# A minibinder for an anaerobic ribonucleotide reductase activator

The target was the anaerobic ribonucleoside-triphosphate reductase-activating protein from Acholeplasmataceae.

Target sequence: MKIRIAGVIKESIVDGPGIRFVVFTQGCPFNCPGCHNTNTHDFLGGKLIDIKTIIEDIKRQKMLRGLTISGGEPLMQTEACLEIVKGVKPFLTDIIVYTGFTWEEICNQLPTNPQLTELLHQIDYLIEGRYLETERDLSLKYRGSRNQRIIDVAKTLEIGKIFIKDFD

Starting binder sequence: DDDDDDLFNGFNDDQKEYELEKHLIRLIELFADEDDDDEDERRVYRRIYRRLRRIYERLRRRGRPNPYIDRLFERL

Predicted starting complex, target first:
Amino acid sequence: MKIRIAGVIKESIVDGPGIRFVVFTQGCPFNCPGCHNTNTHDFLGGKLIDIKTIIEDIKRQKMLRGLTISGGEPLMQTEACLEIVKGVKPFLTDIIVYTGFTWEEICNQLPTNPQLTELLHQIDYLIEGRYLETERDLSLKYRGSRNQRIIDVAKTLEIGKIFIKDFD
Amino acid sequence: DDDDDDLFNGFNDDQKEYELEKHLIRLIELFADEDDDDEDERRVYRRIYRRLRRIYERLRRRGRPNPYIDRLFERL
């Protein structure tokens, strides 16, 4: 199985708590004004890579707390993201996914998207919502704009309402 | 086996500059923390610092000096 990526950050300290491996997926259907990752928008850009290569690279890293999947739009490649997560989850403390979709938009897709449903059950935190330049706030940790939320996925699914995670 | 030159593997120069700024700001915060007794974490942060410096040196050689990034390095 292959995934199209723009690149990776092997040891990030800015894309979630602790030291993280970050996958930047290639292709994004959103044209958010002021987007910081415009090189990830073209669905024909980046490079195709075997997910086994990514899984093996993660397993070699000694000090990783977690995996973050970001980029363009990871949910345009949900199957590949899910298989990466399943391959590395036993070796990591937590999994974070960034998405331009809102929690509400994702929930509307779940009845017809079993791979997305499984992905939500495999990840710990979802950082969701489109970047909105009018909501920009440079003081935010792990978010670019105030409208974006950091969702504790397991707690949200358990209690049936959105549970916001605060890493402070 | 450590690959110092590929921290931002696959990115163009604009993305590398953006990630470099974010990581430098975070390193400044981490080095300012009063409790740094964890030698393993300190080694990782120092490795990240060396990789960021090499990335920026390559950007400078390709005609992309950045005075803001210069000032961030001076704080470390």

All structures and binding effects described here were computed, and none was measured.

Design 1. In the R26->S + L27->M variant, predicted recognition of the target was far poorer than in the starting binder, which remained the working design. In the binder's first helix, R26 had rested against target I13 and V14. Serine hydrogen-bonded to the I13 backbone and removed a positive charge near target K141, but no longer reached V14. M27 kept leucine's contact with I13, and the two effects could not be separated.

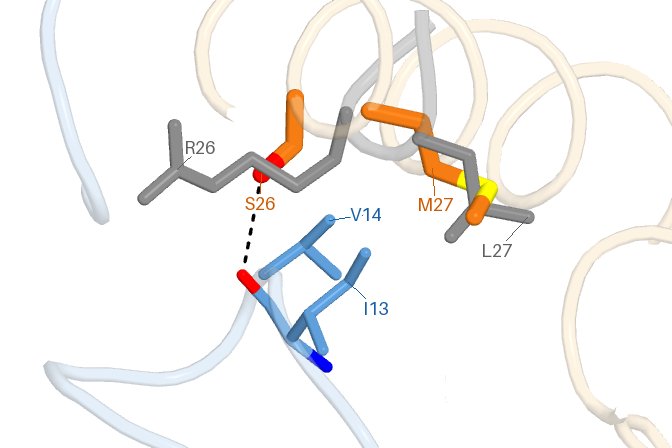
R26->S + L27->M beside target I13 and V14, with old side chains in gray, new ones in orange and target residues in blue. Only one of the repeated predictions is pictured each time, with dashes for its possible hydrogen bonds; the discussion ignores those that don't recur across predictions.

Design 2. For the F8->L + E19->M + V44->M variant, the computed strength of binding shrank sharply. Binder loop residue 8 still touched target I9, residue 44 in the second helix still met target I19 and M63, and M19 in the first helix added target F24 to its contact with I9. These contacts did not explain the loss.

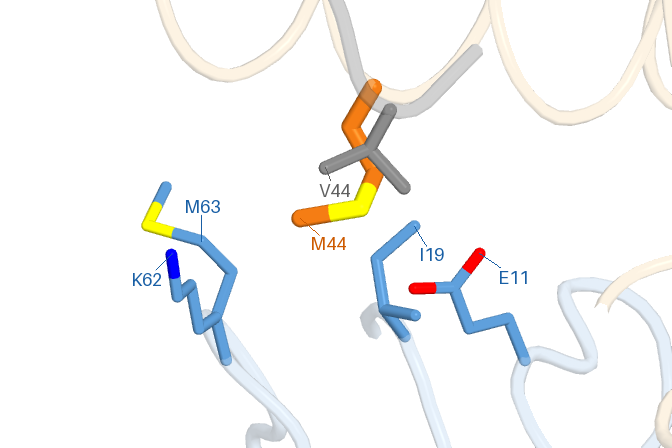
V44->M with target E11, I19, K62 and M63.

Design 3. Carrying Q15->M + H23->A + L30->V, the modelled complex appeared about as stable as that of the working design. Along the binder's first helix, M15 lost a hydrogen bond to target N37, A23 only grazed the S12 to V14 loop that histidine had covered, and V30 fell short of target I13. Binder F11 traded target A6 for V8. The surrendered contacts seemed dispensable in this setting.

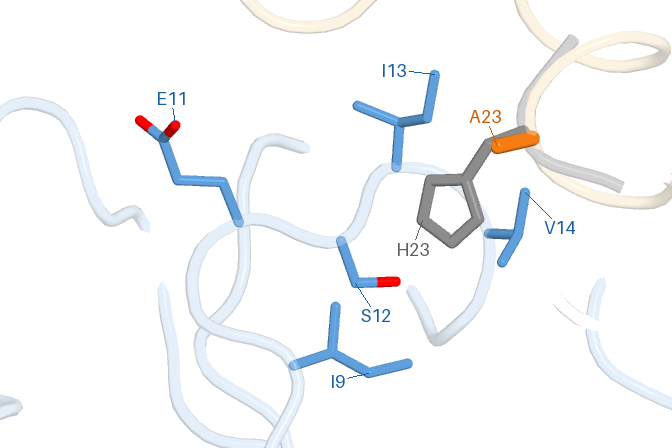
H23->A beside target S12, I13 and V14.

Design 4. After F11->A + Q15->M + Y18->R, the binder showed a loss in predicted affinity relative to the working design. Its loop residue F11 had lain across target strand residues A6, G7, I9 and F24, whereas alanine made no lasting contact. M15 again lost the bond to target N37, R18 only brushed target H36, and the backbone hydrogen bond from binder N9 to target V8 disappeared. Uncovering the nonpolar strand surface was a plausible cause, though not an isolated one.

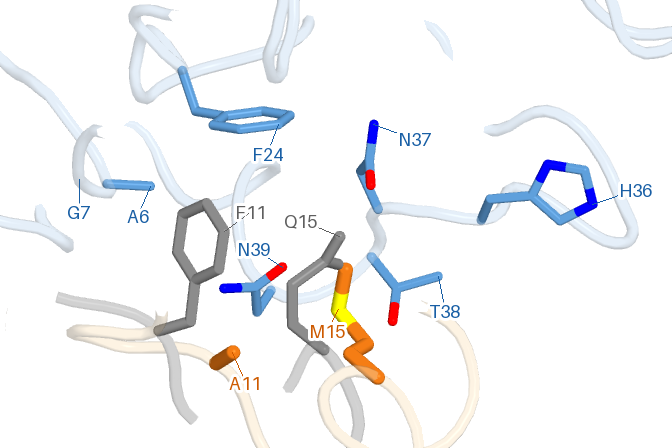
F11->A + Q15->M with target A6, G7, F24, N37 and N39.

Design 5. With N9->S + H23->S, the target was expected to be held about equally tightly. Binder residue 9 bonded to target V8 through its backbone, which serine could do as well as asparagine. S23, like alanine before it, kept only a faint touch on target I13 and V14, again suggesting that a small residue was tolerated there.

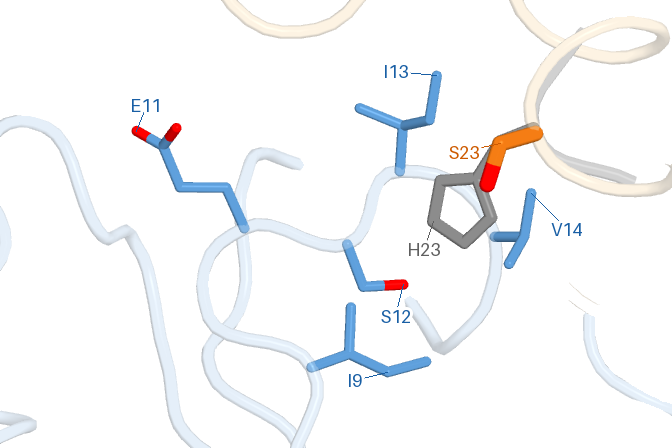
H23->S beside target S12, I13 and V14.

Design 6. In the E19->P + L30->E variant, modelled recognition was much poorer than in the working design. P19 left target I9 and E30 left target I13. The binder shifted, losing its backbone bond to target V8 and its contact with target H36. Proline lacks the amide hydrogen that a helix needs and may have distorted the first helix, although the glutamate could also have contributed.

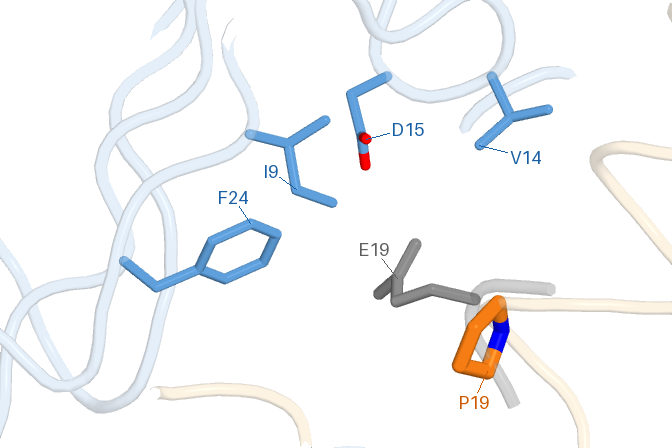
E19->P with target I9, V14, D15 and F24.

Design 7. For the F11->D + H23->F + E41->F variant, predicted binding strength persisted at about the same level. D11 abandoned the target strands, and the binder moved and lost its bond to target V8. Meanwhile F23 added target I9 to histidine's contacts, and F41 in the second helix settled against target I19 and M63, where glutamate had only skimmed M63. This new nonpolar packing may have offset the loss of F11.

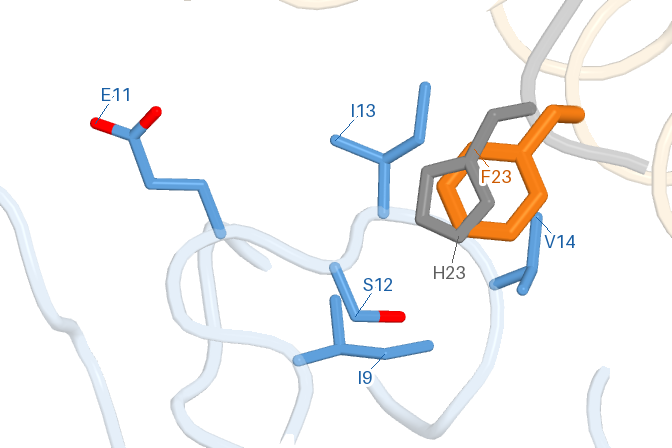
H23->F with target I9, S12, I13 and V14.

Design 8. Carrying H23->Y + R26->H, the computed complex appeared less stable than that of the working design. Y23 hydrogen-bonded to target S12, but H26 kept V14 while losing I13. The binder repositioned, gaining hydrogen bonds to target H36 and N39 and giving up the one to V8. As in design 1, a shorter residue 26 covered less of the target loop, which may have mattered.

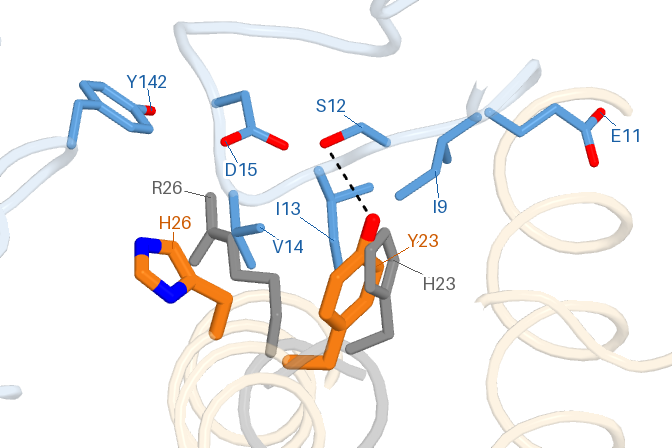
H23->Y + R26->H with target S12, I13, V14 and Y142.

Design 9. After K22->R + I48->L, the binder showed a gain in predicted affinity and became the working design. In the first helix, K22 had simply leaned on target V14. Arginine kept that contact, hydrogen-bonded to the V14 backbone and formed a salt bridge with target D15, a pairing suited to its broad, positively charged guanidinium group. In the second helix, residue 48 moved from the charged target E11 to I13, a more natural partner for a hydrocarbon. Either mutation, or both, could have supplied the gain.

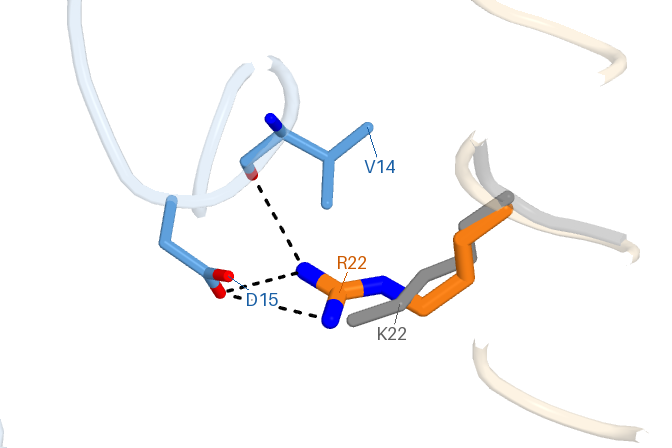
K22->R beside target V14 and D15.

Design 10. With F11->M + Q15->S + H23->Y, the target was predicted to be held about as tightly as by the new working design. M11 left the target strands, S15 bonded to the backbone of target H36 in place of N37, and Y23 kept a hydrogen bond to target S12. The binder slid, losing its loop's bonds to target K10 while L7, L30 and V44 gained contacts with target I9, I13 and E11, respectively. Gains and losses apparently balanced.

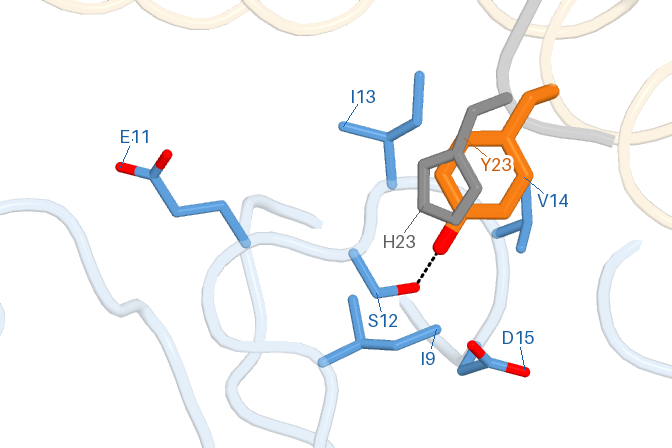
H23->Y beside target S12, I13 and V14.

Design 11. In the N12->S + Y18->R variant, computed recognition was roughly equal to that of the working design. Binder loop residue N12 had scarcely reached target N39, so serine gave up little. R18 replaced tyrosine's packing against target H36 with a hydrogen bond to N37, seemingly an even exchange.

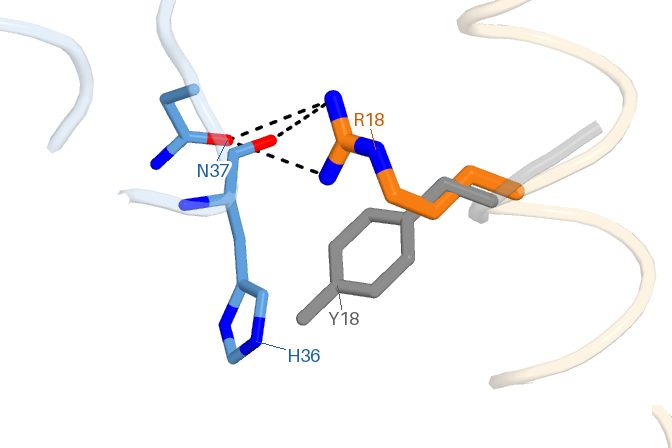
Y18->R with target H36 and N37.

Design 12. For the F11->M + L27->R variant, the predicted strength of binding fell steeply. M11 retained target I9 and F24 but not A6 and G7, and R27 hardly met target I13, against which leucine had packed. Both mutations reduced nonpolar coverage, and a charged side chain was probably a poor neighbour for isoleucine.

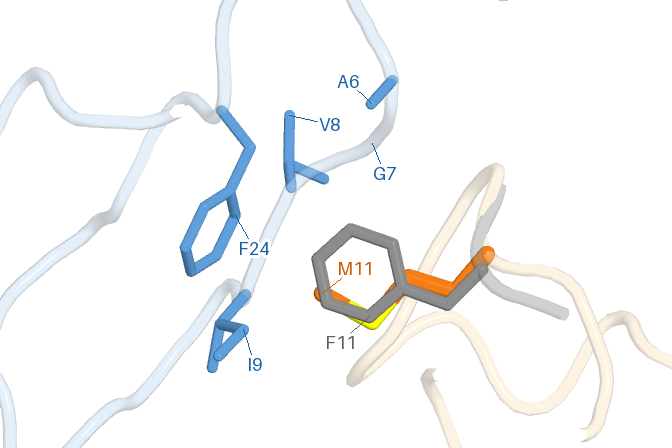
F11->M with target A6, G7, V8, I9 and F24.

Design 13. Carrying N9->S + E17->L + E19->H, the modelled complex appeared more stable, and this variant became the working design. S9 preserved the backbone bond to target V8, and first-helix residue 17 had no persistent target contact before or after. H19 removed a negative charge near target D15 and reached F24 as well as I9. Binder F11 gained target V8 and binder H23 bonded to the target I13 backbone, while R22 lost its bond to V14. Histidine was a plausible contributor, but M19 had offered the same charge relief and contacts in the much poorer design 2, so those features alone did not account for the result.

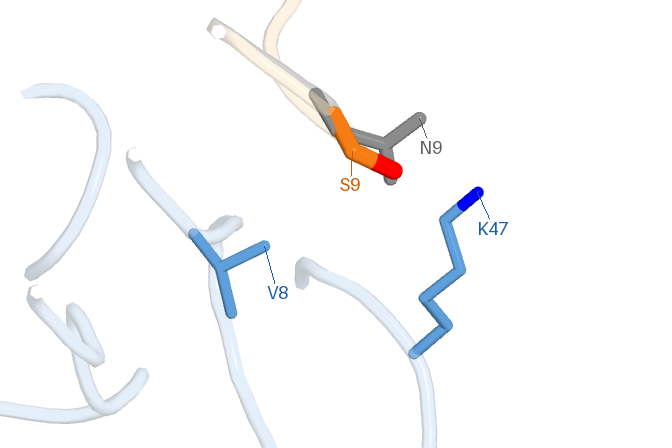
N9->S with target V8 and K47.

Design 14. After D6->E + F11->M + R26->K, the binder showed a loss in computed affinity relative to the working design. In the binder loop, E6 kept the salt bridge to target K10 but no longer packed against it. M11 gave up target A6, G7 and V8, whereas K26 still met I13 and V14. A flexible methionine may have covered the strands less well than a flat ring, though its effect was not isolated.

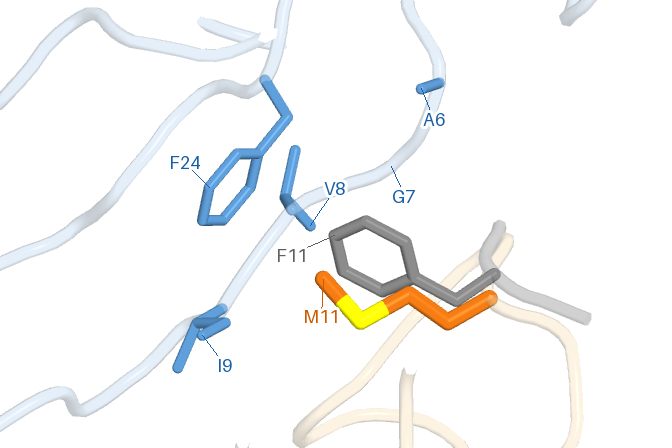
F11->M beside target A6 to I9 and F24.

Design 15. With F11->Y + Q15->R, the target was expected to be held far more weakly. Y11 hydrogen-bonded to the target G7 backbone but lost A6, I9 and F24, while R15 added hydrogen bonds to target H36, N37 and N39. Polar groups must shed water to form such bonds, which may be why they did not make up for the lost packing.

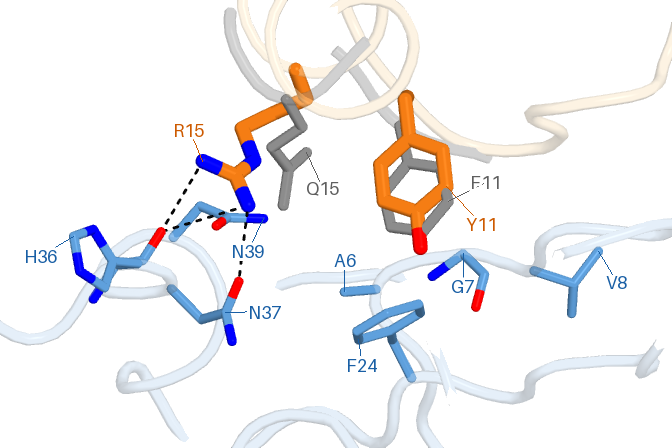
F11->Y + Q15->R with target G7, V8, F24, H36, N37 and N39.

Design 16. In the F11->A + V44->I variant, predicted recognition was far poorer than in the working design. I44 kept valine's partners, target I19 and M63, but A11 lost hold of the strands, and binder H23 lost its bond to target S12. As in design 4, removal of the ring without new packing elsewhere seemed the likelier cause.

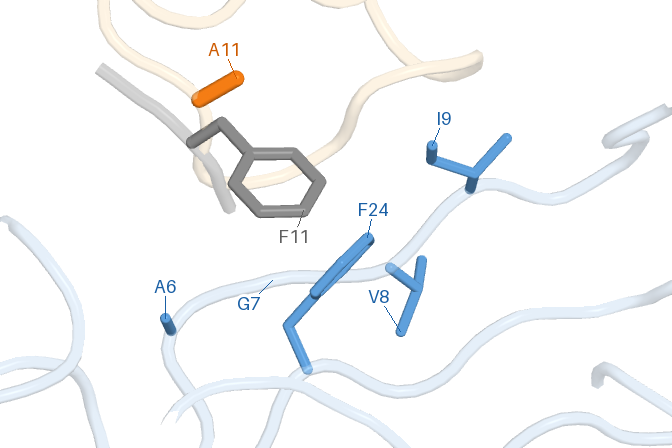
F11->A with target A6, G7, V8, I9 and F24.

The best predicted binder overall was design 13, which carried N9->S + E17->L + E19->H + K22->R + I48->L relative to the start.

Final sequence: DDDDDDLFSGFNDDQKLYHLERHLIRLIELFADEDDDDEDERRVYRRLYRRLRRIYERLRRRGRPNPYIDRLFERL

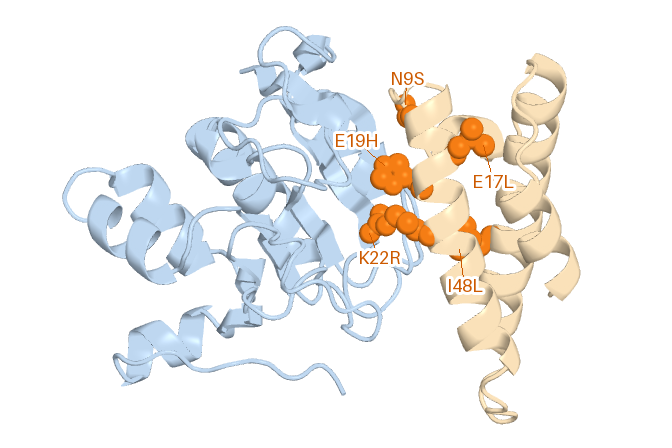
The final complex, with the target in pale blue, the binder in pale orange and side chains that differ from the start as orange spheres.

The predictions favored a binder that covered the target's nonpolar strand surface and its I13 and V14 loop. On the strands, they favored phenylalanine at binder position 11, with histidine at 19 also meeting target I9 and F24. On the loop, they favored leucines at binder positions 27 and 48, a long arginine at 26, and an arginine at 22 paired with target D15. The best model also held backbone bonds from binder residues 7 and 9, a valine at 44 against target I19 and M63, and salt bridges from binder D6 to target K10 and from binder R47 and R51 to target E11. Binder positions 15, 18 and 23 accepted varied side chains.

Because mutations always came in groups, these preferences remained inferences. With that caution, the predictions argued against proline in the first helix, a charge at 27, a shorter residue at 26, and trading nonpolar packing for hydrogen bonds. They also favored keeping F11, whose replacement was tolerated only when the binder shifted and found new packing elsewhere.